Editing a minibinder against a DUF222 protein

A glutamine on one of the target's helices stands out, reaching both the backbone of the starting binder's first helix and a lysine on its second. The target is a DUF222 domain-containing protein from a Chloroflexota bacterium, and the binder has 69 residues. All structures and binding effects here are computed, and none has been tested experimentally.

Target: MAKEAIAAEILAMAEADQKMRHEVSTDQRSWDRSVDERNAARMRAIVSQMGWPTTSKVGAQAEHMAWLLVQHAELEFQKECFALMAREPADEVCPRHLAYLEDRIRVREGLPQRYGTQLQKSGEGWQPLPTEEPDSLDARRQAVGLEPISEYLEGARRTLG

Starting binder: GLTVREKLTKVMINVADPKEKTEKMKEVIRESGKEEKEEIKEAIAYFKQDQGLPVKEATELLDEVEKLQ

Folding the sequences together gives this model.
Amino acid sequence: MAKEAIAAEILAMAEADQKMRHEVSTDQRSWDRSVDERNAARMRAIVSQMGWPTTSKVGAQAEHMAWLLVQHAELEFQKECFALMAREPADEVCPRHLAYLEDRIRVREGLPQRYGTQLQKSGEGWQPLPTEEPDSLDARRQAVGLEPISEYLEGARRTLG
Amino acid sequence: GLTVREKLTKVMINVADPKEKTEKMKEVIRESGKEEKEEIKEAIAYFKQDQGLPVKEATELLDEVEKLQ
Repeated sequence: MAKEAIAAEILAMAEADQKMRHEVSTDQRSWDRSVDERNAARMRAIVSQMGWPTTSKVGAQAEHMAWLLVQHAELEFQKECFALMAREPADEVCPRHLAYLEDRIRVREGLPQRYGTQLQKSGEGWQPLPTEEPDSLDARRQAVGLEPISEYLEGARRTLG
Repeated sequence: GLTVREKLTKVMINVADPKEKTEKMKEVIRESGKEEKEEIKEAIAYFKQDQGLPVKEATELLDEVEKLQ
């Protein structure tokens, strides 16, 4: 009951997050910081109460959406959540989610990425933000279930130009 | 009514099973017109970067977009 209610709440927060972002992207509204601020505050309360909302606690979809919401939260909360998520087995927390969150934290701290998940567009097309040890990048990506970096970049080119 | 991006987003957020999610997104795409291609591609890119949609599933969706007449 309570965990079912928390799962539904996480999904609703994700929907609010995505609605605001879509409406801004189509010029239907101005950016609204309060959406991310309210969601982050509620996610902090959930995490304080139950720890990371793992797949067994809230279901796979709500766990996925919890990760999405944390990606839009302040840096210190991201780091707290990463530490909790990293303790969990792969069937409770997706390794790809950990890889994305780690890269986001690193970029925000001015450090090179480990997995190349965060991209920028430049005059040379879509490129990862600075990423460490490029010769072993695809091995690191494969180990966490990510496709080769070239396929990731091709997808960006196909969708965004 | 909902835009094609809004329909795709609801599937992305609310459908748990990865195979079911991909098939429902393909259905939304198949029901769309050629004029919606760029909106769908933009949505797929966003799902990849912000929601971690895997490349394999994203490629399957892009292949469906290319079939639009």

That glutamine is the target's Gln61. Every edit is to the binder, and each trial is compared with the parent, the best design so far.

Problem: What does Arg5Ser + Ile13Thr + Lys48Trp do to helices 1 and 3?

Solution: It is predicted to be harmful, and leaves no reliable pose. In the parent, Arg5 rests on target His22, Ile13 against target Ala14, Glu15, Gln18 and Met65, and Lys48 on target Tyr152. Any of the edits could be responsible.

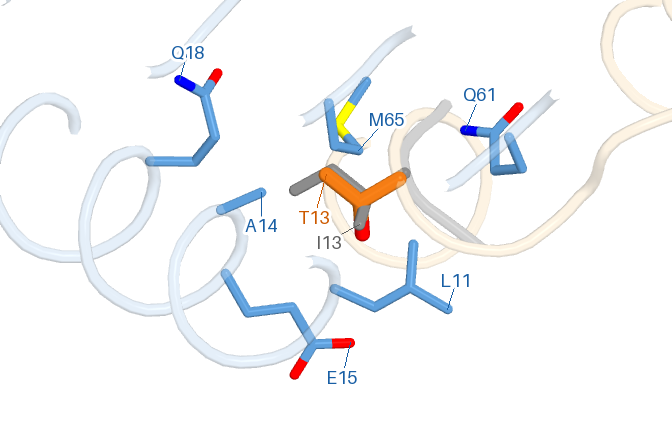
Ile13Thr near target Ala14, Gln18 and Met65, with the old side chain gray, the new one orange and target residues blue. Throughout, dashed lines are the polar contacts of just the one model drawn; some don't hold up in repeat predictions, and the text doesn't count them.

Problem: How does Ile13Phe + Ala16Met + Asp50Leu fare?

Solution: The modelled interface deteriorates, and the binder's placement becomes uncertain. Phenylalanine may crowd Ile13's site, methionine enlarges a loop residue beside target Gln61, and leucine cannot keep Asp50's salt bridge to target Arg104.

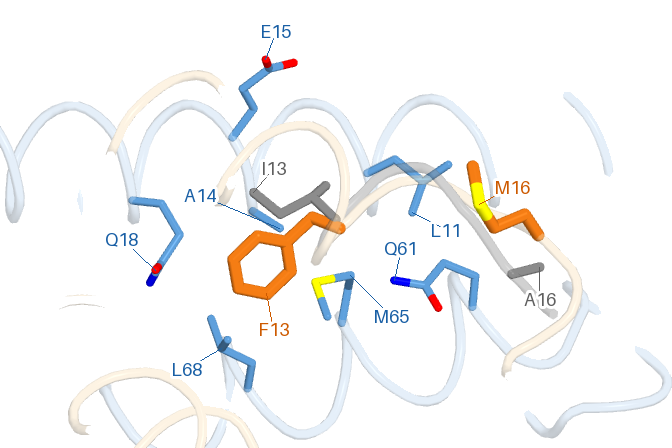
Ile13Phe and Ala16Met, overlaid on the parent's pose, near target Gln61 and Met65.

Problem: What about Arg5Phe alone, in helix 1?

Solution: The edit is predicted to be harmful. Arg5's packing on target His22 gives way to an unsettled pose, so arginine's flexibility or charge may matter.

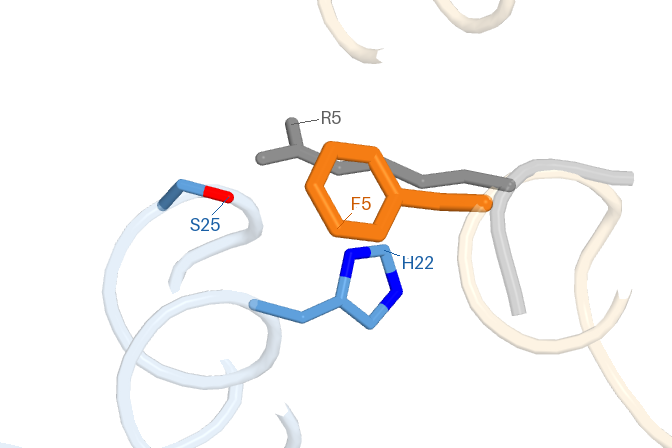
Arg5Phe beside target His22 and Ser25.

Problem: What does Thr59Met do in helix 4?

Solution: It is predicted to be harmless, with no clear gain, so the parent stays. Threonine only grazes target Arg158, while the longer methionine lies along Glu154, Gly155 and Arg158. Binder Lys41 loses its hold on target Arg158 and Thr159, perhaps offsetting this.

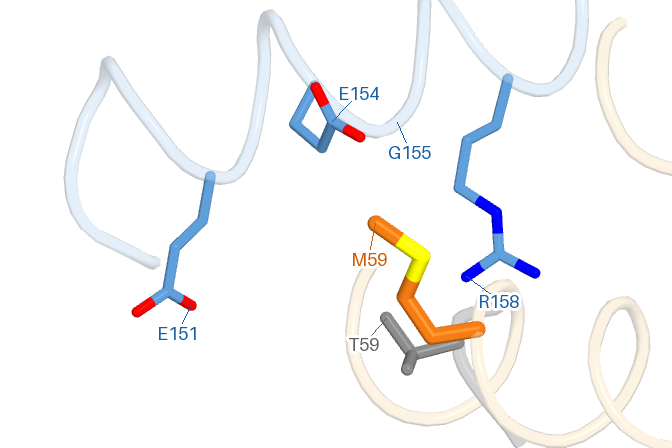
Thr59Met near target Glu154, Gly155 and Arg158.

Problem: What follows from Arg5Tyr + Lys41His + Lys56His?

Solution: The modelled interface deteriorates, with no dependable pose. Another ring replaces Arg5, and helix 3 gives up Lys41, which hydrogen-bonds to the backbone of target Arg158. Lys56 has no lasting contact to lose.

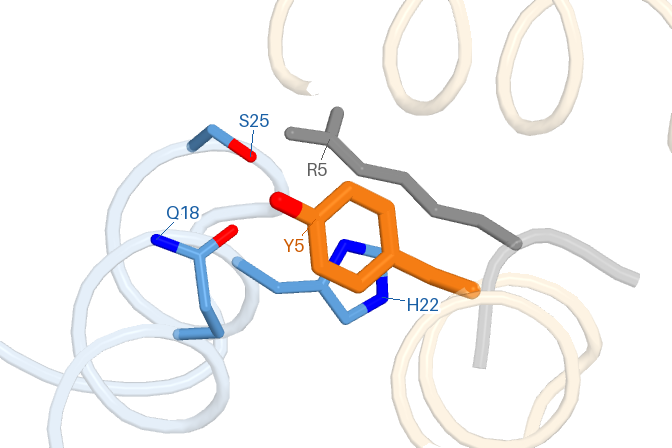
Arg5Tyr near target Gln18, His22 and Ser25.

Problem: How does helix 2 take Lys21Thr?

Solution: The prediction is that it is harmful, and the model no longer places the binder with confidence. Lys21 hydrogen-bonds to target Gln61, a distance threonine is probably too short to span.

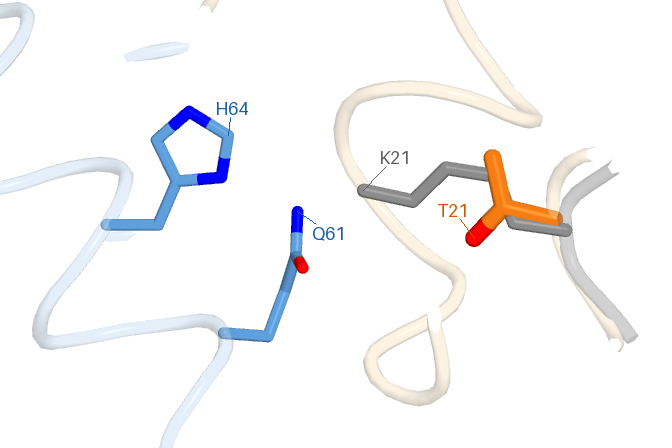
Lys21Thr, overlaid on the parent's pose, near target Gln61 and His64.

Problem: What does Pro54Tyr do in the loop before helix 4?

Solution: The modelled interface deteriorates and the pose becomes doubtful. Pro54 merely brushes target Arg96, so contacts explain little. Proline's rigidity may help shape the loop.

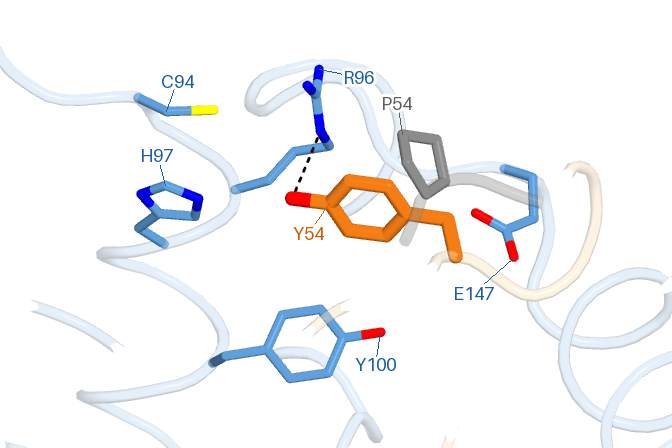
Pro54Tyr near target Arg96, His97 and Tyr100.

Problem: How does Arg5Trp compare with the parent?

Solution: It is predicted to be harmful. No trustworthy pose replaces arginine's fit against target His22. Together with phenylalanine and tyrosine, this suggests that rings suit the spot poorly.

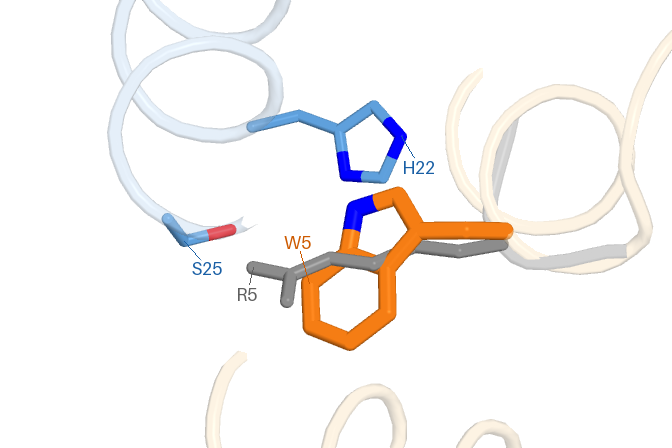
Arg5Trp, overlaid on the parent's pose, beside target His22 and Ser25.

Problem: What happens with Lys48Leu in helix 3?

Solution: The modelled interface improves, and this becomes the parent. Lysine's hydrogen bonds to target Tyr100 and Tyr152 go, but leucine settles on target Ala156, and binder Gln49 reaches target Leu160. A compact nonpolar side chain seems to suit this greasy patch.

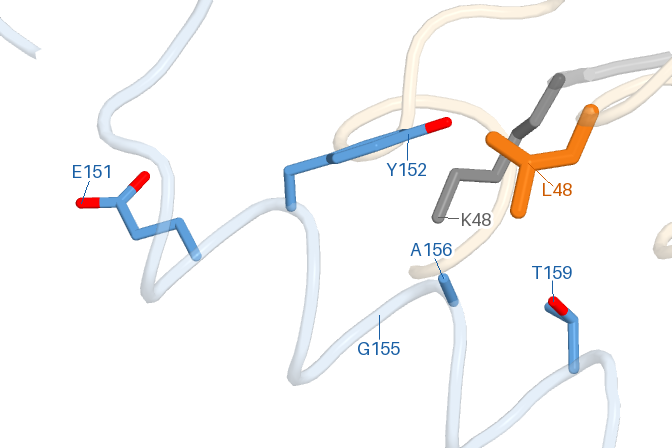
Lys48Leu near target Tyr152, Gly155 and Ala156.

Problem: How does Val15Tyr + Gln51Ile + Pro54Tyr fare?

Solution: The set is predicted to be harmful. In helix 3, Ile51 still touches target Leu68 but cannot make glutamine's hydrogen bond to target Gln18. The loop tyrosines add no contacts, and helix 1 loses its backbone bonds to target Gln61.

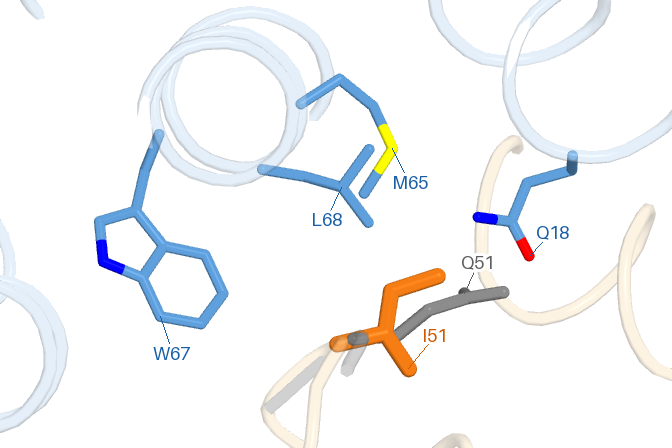
Gln51Ile near target Gln18, Trp67 and Leu68.

Problem: What is the effect of Leu62Glu in helix 4?

Solution: The modelled interface deteriorates. Both side chains lie against target Arg158 and Thr159, so the contacts leave this unexplained. Glutamate gains no salt bridge, and partly burying its charge may be costly.

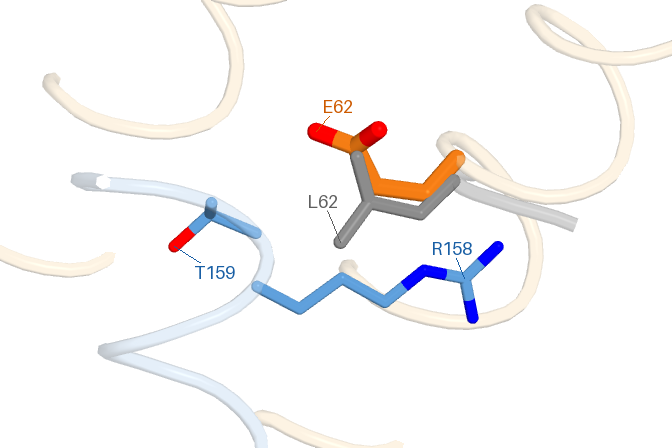
Leu62Glu beside target Arg158 and Thr159.

Problem: What comes of Arg5Thr + Ile13Asn + Lys41Thr?

Solution: It is predicted to be very harmful, with no credible pose. The edits shorten the side chains facing target His22 and Thr159 and put a polar amide beside target Ala14 and Met65. Their separate costs are unknown.

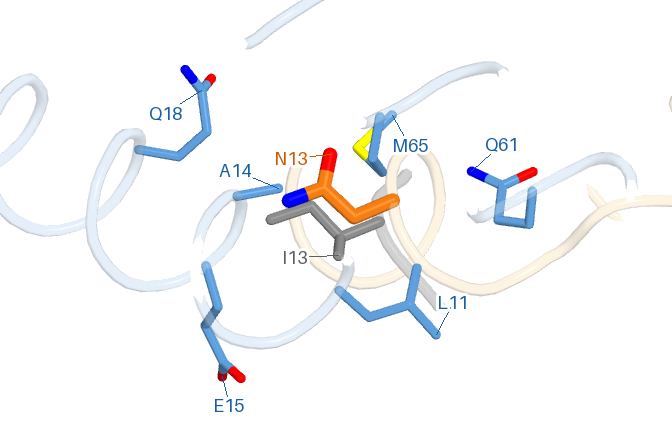
Ile13Asn near target Ala14, Gln18 and Met65.

Problem: What does Gln51Asp do in helix 3?

Solution: The modelled interface improves greatly, and the edit is carried forward. Aspartate keeps glutamine's contacts with target Gln18, His64 and Leu68, so these do not explain the gain. The shorter side chain may seat the binder better, since Ile13 now reaches target Leu11, and Leu48 reaches target Leu160.

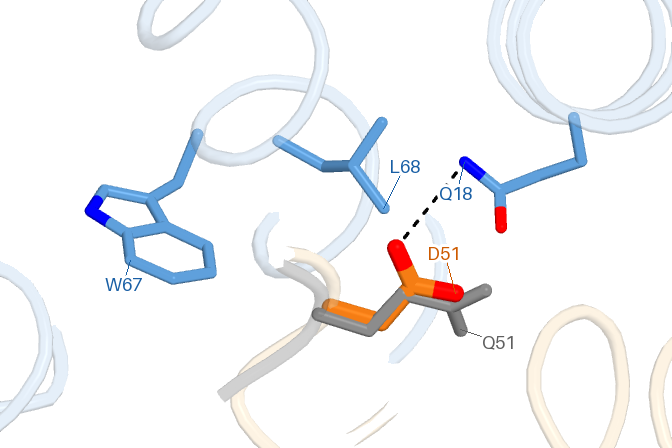
Gln51Asp near target Gln18, Trp67 and Leu68.

Problem: How does Glu6Arg + Met12Phe + Thr59Met fare?

Solution: It is predicted to be helpful, and all three edits join the parent. In helix 1, Arg6 forms a salt bridge with target Glu23, despite the nearby positive Lys19, where glutamate had no steady partner. Phe12 keeps the backbone bond to target Gln61 and adds packing on His64 and Met65. Met59 again covers target Glu154, Gly155 and Arg158. No single edit can be credited.

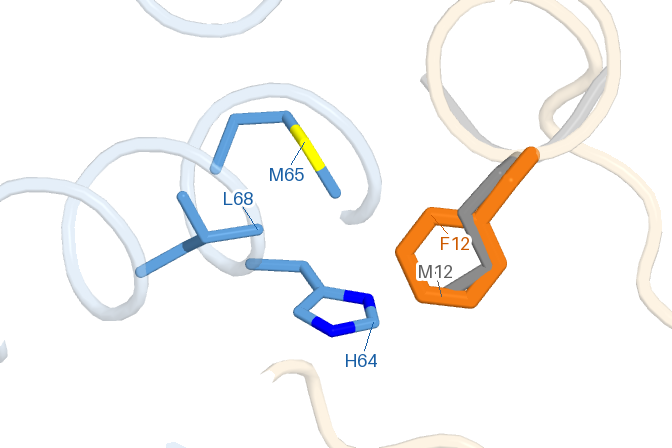
Met12Phe near target His64, Met65 and Leu68.

Problem: What does the loop edit Ser32Ala change?

Solution: It is predicted to be harmless and is not kept. Neither side chain makes lasting contact with the target.

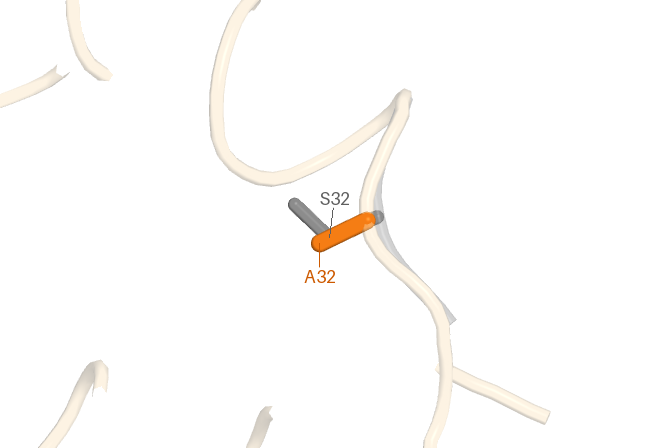
Ser32Ala, with no target residue close enough to draw.

Problem: What about Ile13Val + Asn14His + Ala16Ser, around the end of helix 1?

Solution: The modelled interface holds about level, and the parent stays. Valine, also branched and nonpolar, keeps all of isoleucine's partners. His14 hydrogen-bonds to target Glu15, which asparagine only skims, and Ser16 rests on target Gln61 as alanine does.

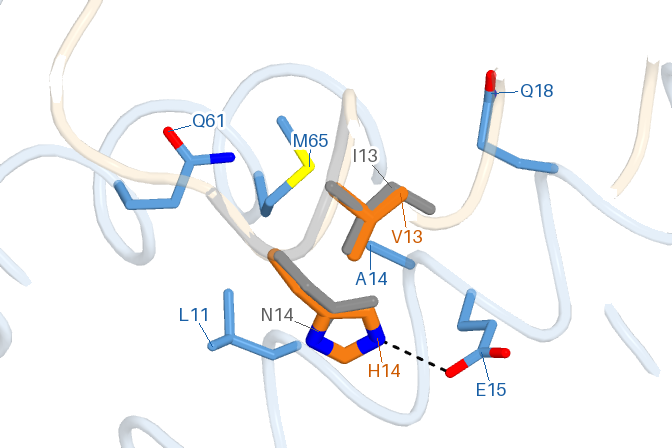
Ile13Val and Asn14His near target Leu11, Glu15 and Gln61.

Problem: What results from Arg6Asn + Lys41Asn + Asp63Tyr?

Solution: The modelled interface deteriorates sharply, and the pose is unresolved. The edits remove the charges behind Arg6's salt bridge to target Glu23 and Asp63's to target Arg158, and shorten the side chain on target Thr159. These losses may add up.

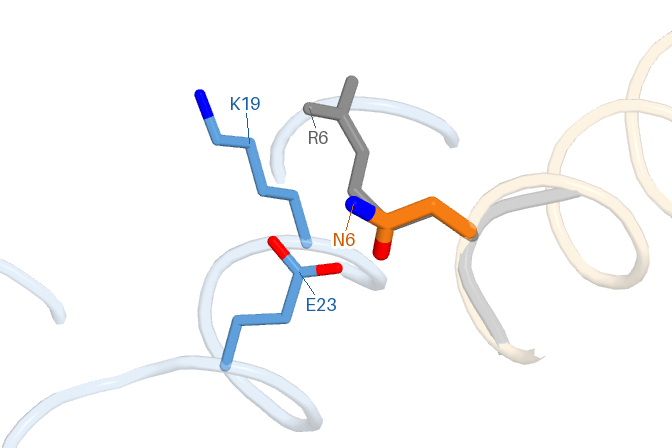
Arg6Asn, overlaid on the parent's pose, beside target Lys19 and Glu23.

Problem: How does Lys10Arg + Asp50Gly + Asp51Val fare?

Solution: It is predicted to be very harmful. Arg10 preserves the salt bridge to target Glu15, and Val51 keeps the contacts with target His64 and Leu68. Gly50 loses the salt bridge to target Arg104, a plausible cause, though removing Asp51 may matter too.

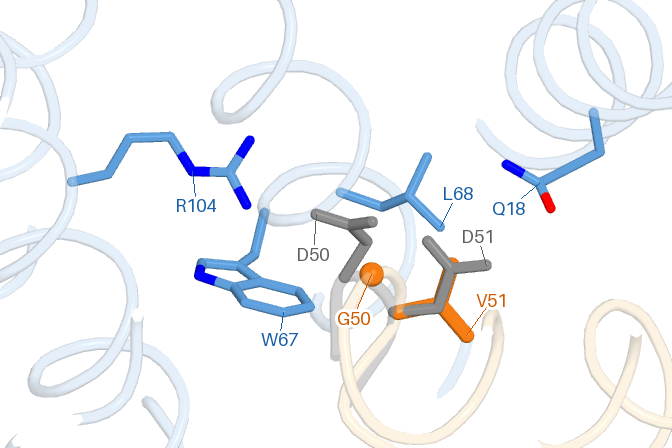
Asp51Val and Asp50Gly near target Trp67, Leu68 and Arg104.

Problem: What does Thr3Ser do, just before helix 1?

Solution: It is predicted to be harmless, and the parent is unchanged. Threonine has no steady contact, and serine only grazes target His22.

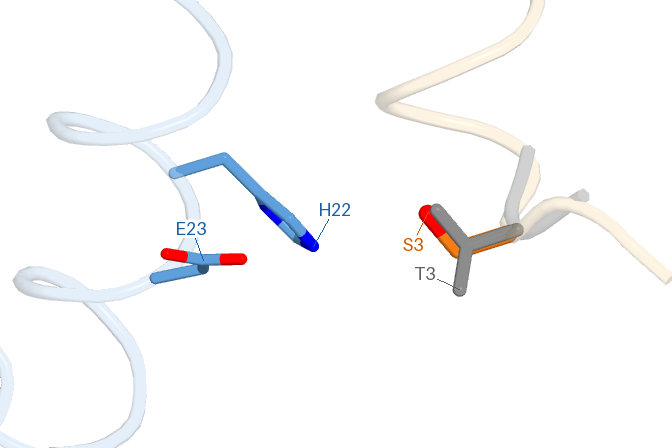
Thr3Ser near target His22 and Glu23.

The best design carries Glu6Arg + Met12Phe + Lys48Leu + Gln51Asp + Thr59Met. Its modelled interface is confident and much improved over the start.

Final binder: GLTVRRKLTKVFINVADPKEKTEKMKEVIRESGKEEKEEIKEAIAYFLQDDGLPVKEAMELLDEVEKLQ

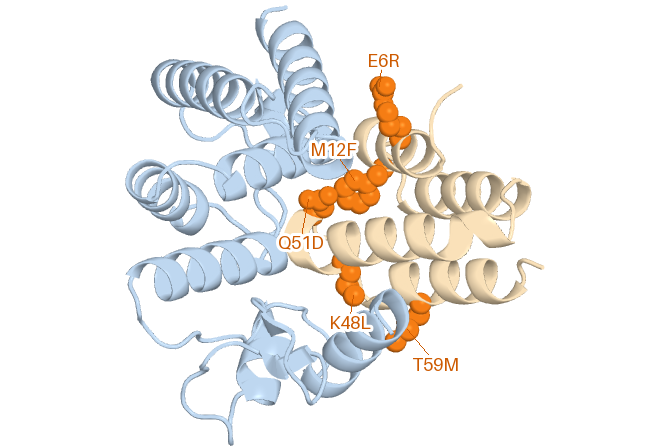
The final complex, with the target pale blue, the binder pale orange and the changed side chains as orange spheres.

What does this target want? On helix 1, the predictions favor Arg5 against target His22, a positive residue at 10 for target Glu15, and isoleucine or valine at 13 near target Met65. Arg6 and Phe12 fit well, though they are supported only as part of a set. Target Gln61 is best served by backbone bonds from binder positions 12 and 13 and by the long reach of Lys21.

On helices 3 and 4, the predictions favor leucine at 48 and 62, against the target's Tyr152 to Leu160 stretch, and aspartate at 51 beside target His64 and Leu68. They also support keeping Asp50 and Asp63 opposite target Arg104 and Arg158, although neither is tested alone. They disfavor aromatic rings at 5, threonine at 21, tyrosine in place of Pro54 and glutamate at 62.